A nanobody against an SRPBCC family protein

The target was an SRPBCC family protein from the Terrabacteria group. Its site combined strand residues, neighboring loops and one side of a helix.

Target sequence: MVNYKISMDINKPINEVVSLYTNLGRMTEWEPGLKEIIETKGKLFNTGSEGVLVFHYQNQEMRMKTFVESNQLPKQITIIYEMMGTWNRCVNNFKQVNAITVWEMNVEFRFSKPTETPKEKFIEQTTSGMKLFKAFVEQN

Starting nanobody: EVQLVESGGGLVQAGGSLRLSCVASGIDDSSFFMAWYRQPPGNERDWVATILFNSTKYADSVKGRFTVSRDNAKNTLYLQMNSLEPEDTATYYCWDFFARIWGQGTLVTVSS

Predicted starting complex, target first:
Amino acid sequence: MVNYKISMDINKPINEVVSLYTNLGRMTEWEPGLKEIIETKGKLFNTGSEGVLVFHYQNQEMRMKTFVESNQLPKQITIIYEMMGTWNRCVNNFKQVNAITVWEMNVEFRFSKPTETPKEKFIEQTTSGMKLFKAFVEQN
Amino acid sequence: EVQLVESGGGLVQAGGSLRLSCVASGIDDSSFFMAWYRQPPGNERDWVATILFNSTKYADSVKGRFTVSRDNAKNTLYLQMNSLEPEDTATYYCWDFFARIWGQGTLVTVSS
Repeated sequence: MVNYKISMDINKPINEVVSLYTNLGRMTEWEPGLKEIIETKGKLFNTGSEGVLVFHYQNQEMRMKTFVESNQLPKQITIIYEMMGTWNRCVNNFKQVNAITVWEMNVEFRFSKPTETPKEKFIEQTTSGMKLFKAFVEQN
Repeated sequence: EVQLVESGGGLVQAGGSLRLSCVASGIDDSSFFMAWYRQPPGNERDWVATILFNSTKYADSVKGRFTVSRDNAKNTLYLQMNSLEPEDTATYYCWDFFARIWGQGTLVTVSS
């Protein structure tokens, strides 16, 4: 089990940030390799909804199950992801400070098989993905 | 900066076995999410297998014959290839999903 927090400022107001974070039609613009989002229960990102994120990388399709544990936006949304024996719970907190949004992600990973991967690698990967979303929002 | 170097290719008879290695170096702690691809002569690169932490997934064409493993101490990804067929002839590449880089490739030729 791996746990960590990452905080990042986004130079846009909270409603713009949250609107883009939950915009299914635009997720392919900032999530590399994402090709399709399939809603399997309810409507994403309502609390209790489920979906599948379909990624294509170099002729490989990868499917990530998505479950919205709780939607309390604009303040918080909690999403659980599952792919290839990896379970990942992300608690996204958003707070407006003046004209910017402070985004804090609390991340938990669980594995079907133990891993020796250092925590720093998970932090690096999560930070990289957060930077892509930040750049996307700030350029709109 | 991460570099990937594949090795272990060569000429092998059909039915034989070969183990490929992919060594990651540089600032290179990103080896937890990697894959093997292969490029048959005159064709595009095809996916062979993926490893995410300790979980693996294989293309149907290689299931039961190929095994991916990793030695984290050596920062090395392995591909054990058994029951090789002429159709397995290709240049084999490792891919790092996080760093988004390829190695230079290692040629495997399977003769009948």

Numbering runs sequentially along each chain, without an antibody scheme. All structures and binding effects here were computed, and none was measured.

Initially, the nanobody's CDR1 met the target's helix near K121, CDR2 lay against target M84 and the loop around K113, and CDR3 and framework residues flanked target Y57 to Q60. Each mutant was built on the best design so far, the incumbent, and compared with it. Replacements always refer to the nanobody.

The first mutant was F98L+A99D, in CDR3. F98 had rested on target Q125 and S128, while A99 had no lasting contact. By the model's reckoning, this was a stronger binder than the starting design, and it became the incumbent. L98 kept only Q125, and D99 stayed clear of the target. Leucine may have been enough to cover that glutamine, but the contacts did not explain the gain.

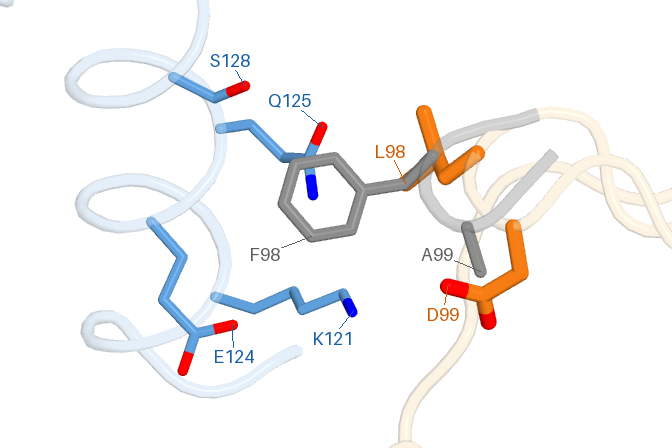
F98L+A99D near target K121, E124, Q125 and S128, with old side chains gray, new ones orange and target residues blue. Only one of the repeated predictions is pictured each time, with dashes for its possible hydrogen bonds; only those that persist from model to model count as bonds in the text.

L52I+N54H altered CDR2, where L52 had packed against target M84, and N54 had touched target K113 and hydrogen-bonded to the backbone of P114. The prediction was that this mutant would bind less tightly than the incumbent. Both new residues kept those contacts, so the cause was unclear. A branch nearer the backbone or a bulkier ring might have fitted less comfortably.

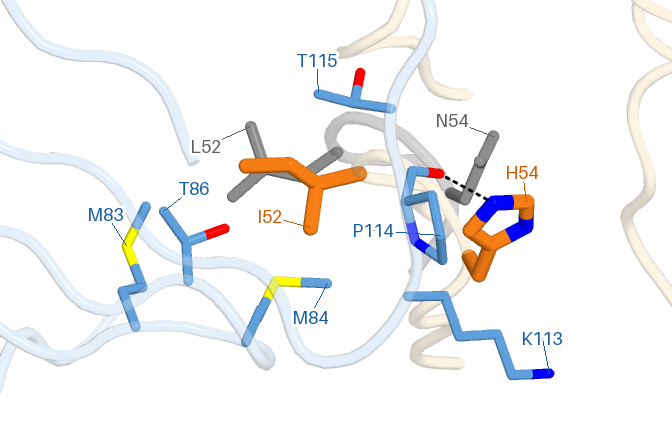
L52I+N54H beside target M84, K113 and P114.

In L52F+R100K, the leucine on target M84 was replaced along with a CDR3 arginine that only grazed target P32. The change seemed to help predicted binding, and both replacements were carried forward. F52 spread across target M83, M84 and T86, whereas K100 made no steady contact. Broader coverage of the greasy methionines plausibly outweighed the loss of hydrogen bonds from nanobody W47 and T50 to target Q60, though L52F was not tested alone.

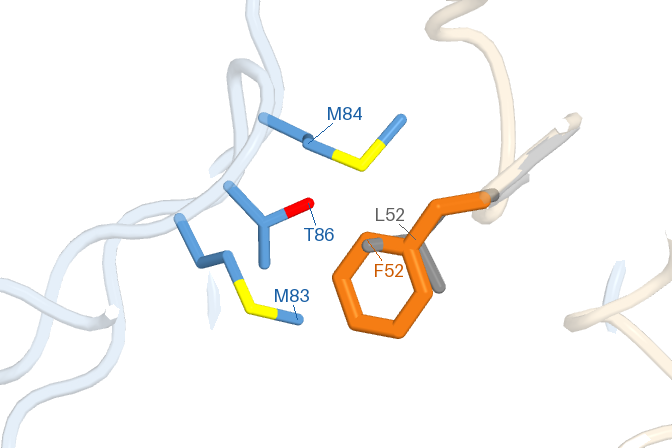
L52F with target M83, M84 and T86.

F53L+F97P removed two aromatic rings. F53, in CDR2, had nestled among target T86, F111, T117 and F122, and F97, in CDR3, had leaned on target Y57. Engineered into the incumbent, the pair loosened modelled binding. Both new residues kept the same partners, and nanobody D29 even gained a salt bridge to target K121. Leucine may have filled the aromatic pocket less well, or proline may have constrained CDR3.

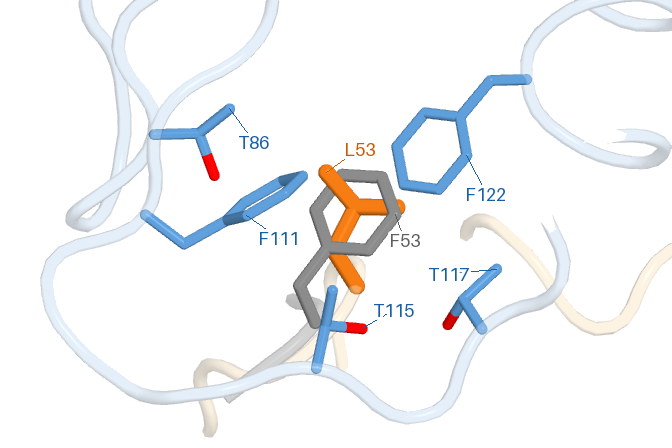
F53L among target T86, F111, T117 and F122.

D29Y+S30N+F97V came next. In CDR1, D29 had no stable partner and S30 only brushed target P118 and K121, while F97 again lay on target Y57. When placed in the incumbent, these replacements shifted computed binding favorably, and all were kept. N30 settled against P118, V97 retained Y57, and Y29 stayed out of contact. Nanobody Y37 and T50 gained hydrogen bonds to target Q60, and Y37 another to the Y57 backbone. This suggested better seating, which no single replacement could be credited with.

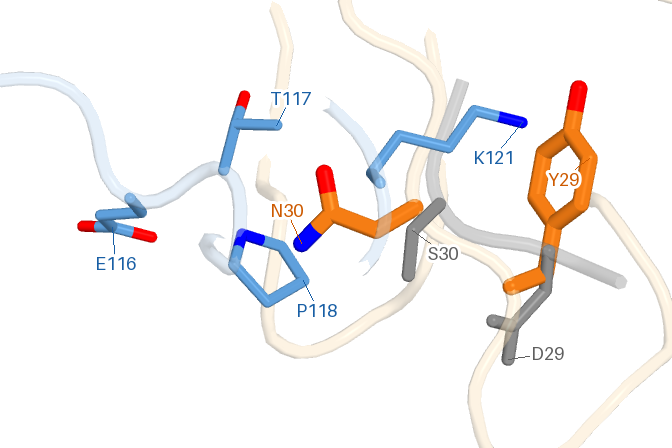
D29Y+S30N near target T117, P118 and K121.

T50N+F52L+S55F reworked CDR2. T50 had hydrogen-bonded to target Q60, F52 had covered M83, M84 and T86, and S55 had bonded to the M84 backbone. In this mutant, predicted recognition was far poorer than in the incumbent. N50 lost its hydrogen bond and L52 reached only M84. F55 lay against target M84, G85 and F111 to K113, but had no hydroxyl to offer the backbone. The added packing apparently could not repay these losses.

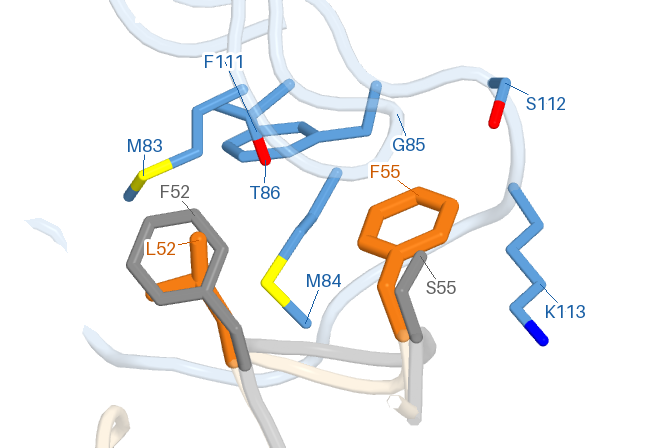
F52L+S55F beside target M83, M84, G85, T86 and F111 to K113.

F32Y+F52V+S55R changed the CDR1 ring lying on target K121 and Q125, the ring over the methionines, and the serine bonded to target M84. The model rated it a far weaker binder than the incumbent. It found no reliable docking position, so new contacts could not be read. Valine's short reach, or arginine's charge near target K113, might have contributed.

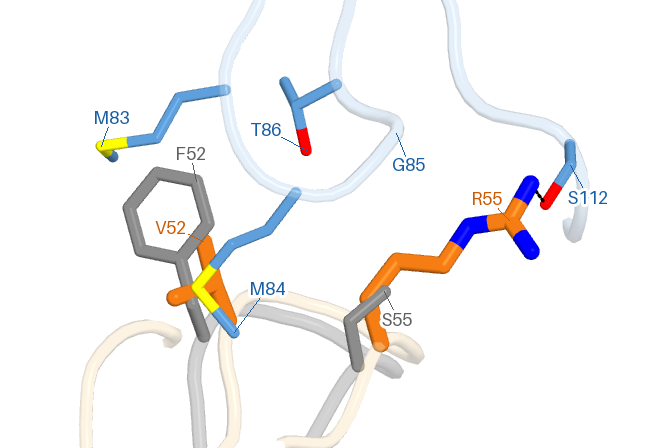
F52V+S55R with target M83, M84, G85, T86 and S112.

F32G+K57N also replaced the ring on target K121 and Q125, together with a CDR2 lysine that had lain along target Q60 and bonded to the backbone of E61. This mutant was expected to bind much less tightly than the incumbent. Again its placement was too uncertain to interpret. Glycine leaves no side chain to pack and makes a loop more flexible, though the shortening at 57 could also have mattered.

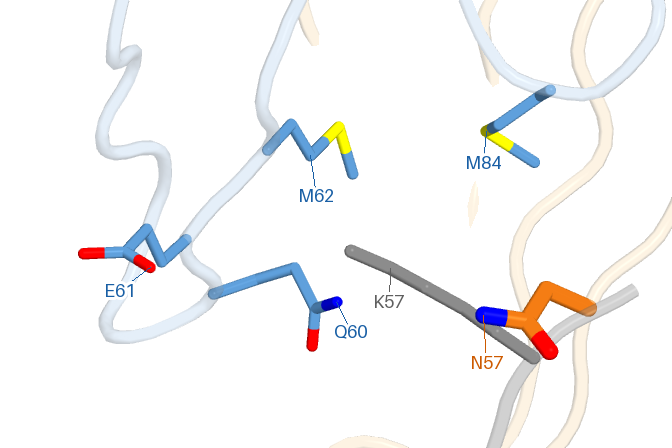
K57N near target Q60, E61, M62 and M84.

In F33W+N54G+S55G, the CDR1 residue F33 had touched target Y57 and M62, while N54 and S55 had bonded to the target backbone at K113, P114 and M84. The change seemed to hurt in the prediction. W33 added target M83, but the glycines scarcely reached the target. Losing those hydrogen bonds and slackening CDR2 probably cost more than the larger ring could supply.

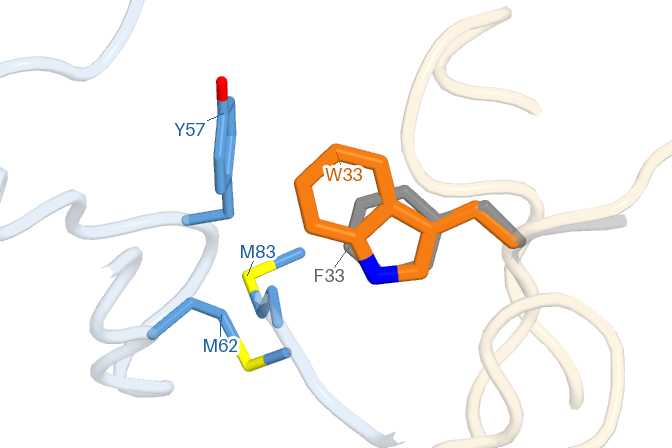
F33W against target Y57, M62 and M83.

F32M+K57L put aliphatic side chains in place of the ring on target K121 and Q125 and the lysine at target Q60 and E61. Built into the incumbent, the pair greatly loosened predicted binding. M32 held only Q125, and L57 lost the backbone bond and made just glancing contacts. A flexible methionine may have covered the helix less well than a flat ring, and leucine cannot replace lysine's hydrogen-bonding tip.

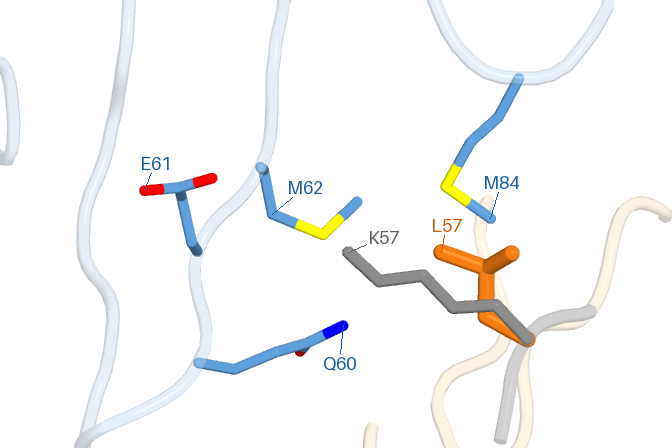
K57L near target Q60, E61, M62 and M84.

F52Y+N54D added a hydroxyl to the ring over target M83, M84 and T86, and a charge to the residue bonded to the K113 and P114 backbone. These replacements shifted the incumbent's modelled binding unfavorably. Y52 kept its partners, but D54 moved to target T115 and the E116 backbone, and nanobody Y37 and T50 lost their bonds to target Q60. Aspartate normally cannot donate a hydrogen bond as asparagine does, which may explain its move.

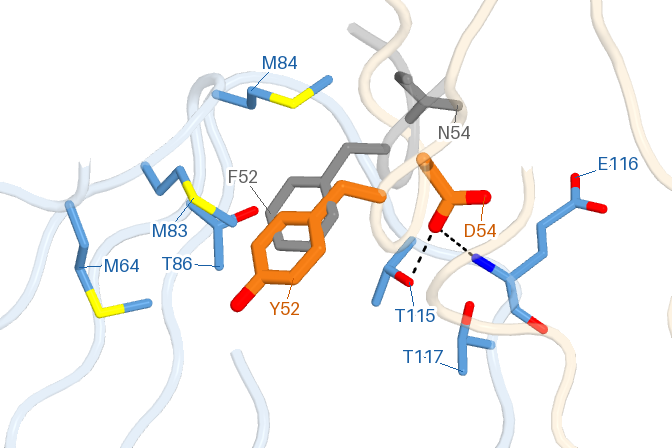
F52Y+N54D with target M83, M84, T86, T115 and E116.

S55N+L98R involved the serine bonded to target M84 and the leucine on target Q125. Computed recognition in this mutant was poorer than in the incumbent. N55 kept the backbone bond and added one to target S112, and R98 bonded to Q125. However, nanobody Y37 lost its bond to target Q60, as did N72 to target E116. The new polar contacts perhaps gained little over contact with water.

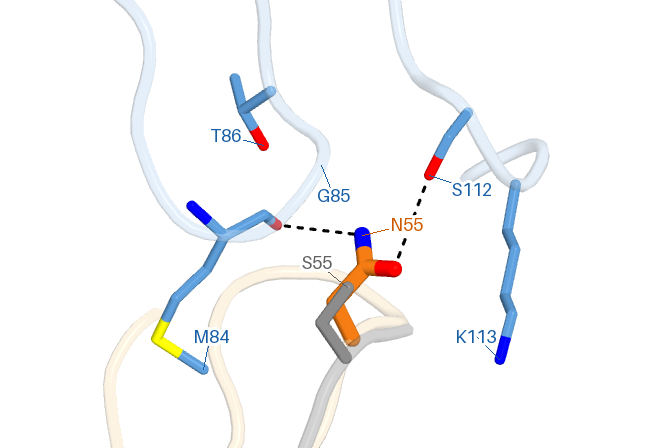
S55N beside target M84, G85, S112 and K113.

N54D+L98Y revisited the asparagine holding the target's K113 and P114 backbone and the leucine on target Q125. By the model's reckoning, it was a much weaker binder than the incumbent. D54 now only skimmed the loop, Y98 remained on Q125, and nanobody Y37 and T50 lost their bonds to target Q60. Aspartate again looked a poor substitute, although the tyrosine could have shared the cost.

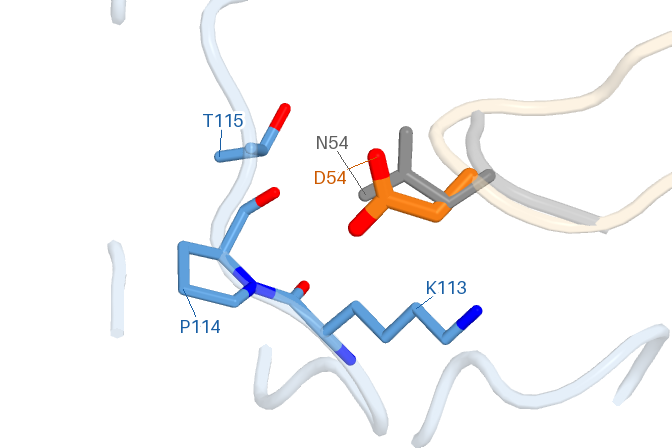
N54D next to target K113, P114 and T115.

F32H+F52Y+F53W exchanged the phenylalanines on the target's helix, over its methionines, and in the pocket by target F111 and F122. The mutant was predicted to bind far less tightly than the incumbent. The nanobody shifted position: H32 bonded to target Q125 but left K121, Y52 kept its partners, and W53 moved to target F109, F122 and Q125. Nanobody Y37 and T50 again let go of target Q60. Tryptophan may have been too large for the original pocket.

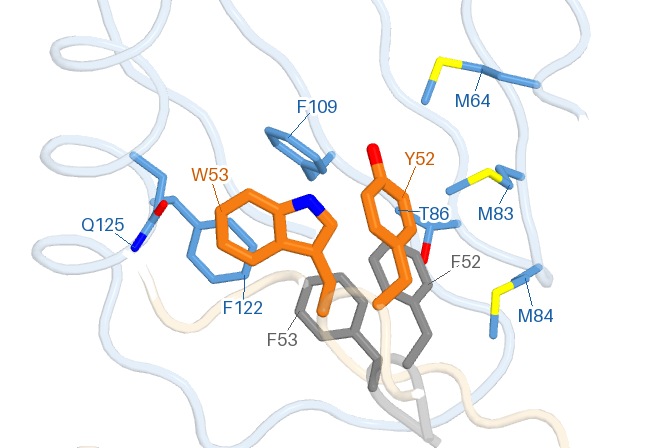
F52Y+F53W among target M83, M84, T86, F109, F122 and Q125.

N30H+S55Y replaced the asparagine on target P118 and the serine bonded to target M84. The change seemed to do essentially nothing to predicted binding, so the incumbent stayed. H30 remained on P118. Y55 gave up the M84 hydrogen bond but packed there and bonded to target G85, S112 and K113. Position 55 evidently had room for a ring, perhaps provided that it brought compensating hydrogen bonds.

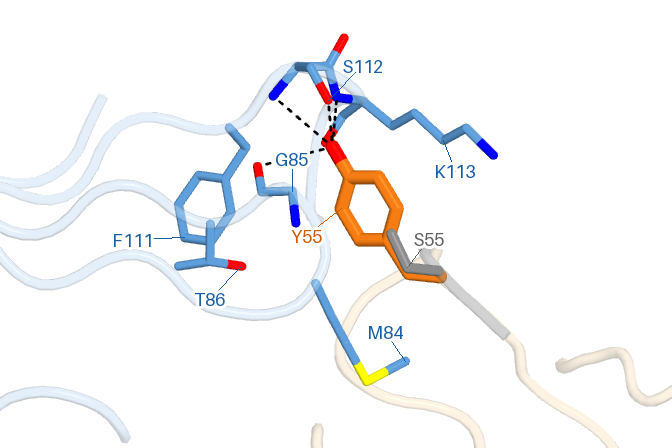
S55Y along target M84, G85, S112 and K113.

The best design overall carried D29Y+S30N+L52F+F97V+F98L+A99D+R100K. Its predicted binding was far better than that of the start, with moderate confidence in the modelled interface.

Final nanobody: EVQLVESGGGLVQAGGSLRLSCVASGIDYNSFFMAWYRQPPGNERDWVATIFFNSTKYADSVKGRFTVSRDNAKNTLYLQMNSLEPEDTATYYCWDVLDKIWGQGTLVTVSS

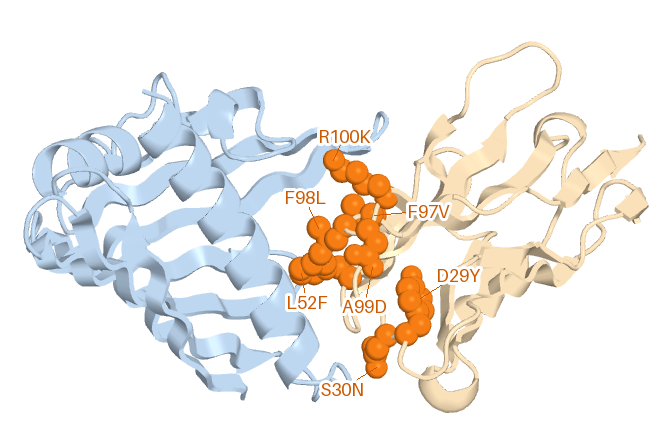
The whole final complex, with the target pale blue, the nanobody pale orange and side chains that differ from the start as orange spheres.

Because replacements always came in groups, the preferences at each position remained inferences. The predictions favored phenylalanine at nanobody position 32 against target K121 and Q125, at 52 over target M83, M84 and T86, and at 53 beside target F111 and F122. Smaller nonpolar residues sufficed in CDR3, with V97 on target Y57 and L98 on target Q125.

Around this packing, the predictions favored side chains able to donate hydrogen bonds: nanobody Y37 and T50 toward target Q60, N54 toward the K113 and P114 backbone, K57 toward the E61 backbone, and serine or tyrosine at 55 near the M84 loop. They argued against replacing F32 or F53, shrinking F52 or adding a hydroxyl to it, putting aspartate at 54, and stripping CDR2 down to glycines. Extra contacts alone did not reliably improve predicted binding.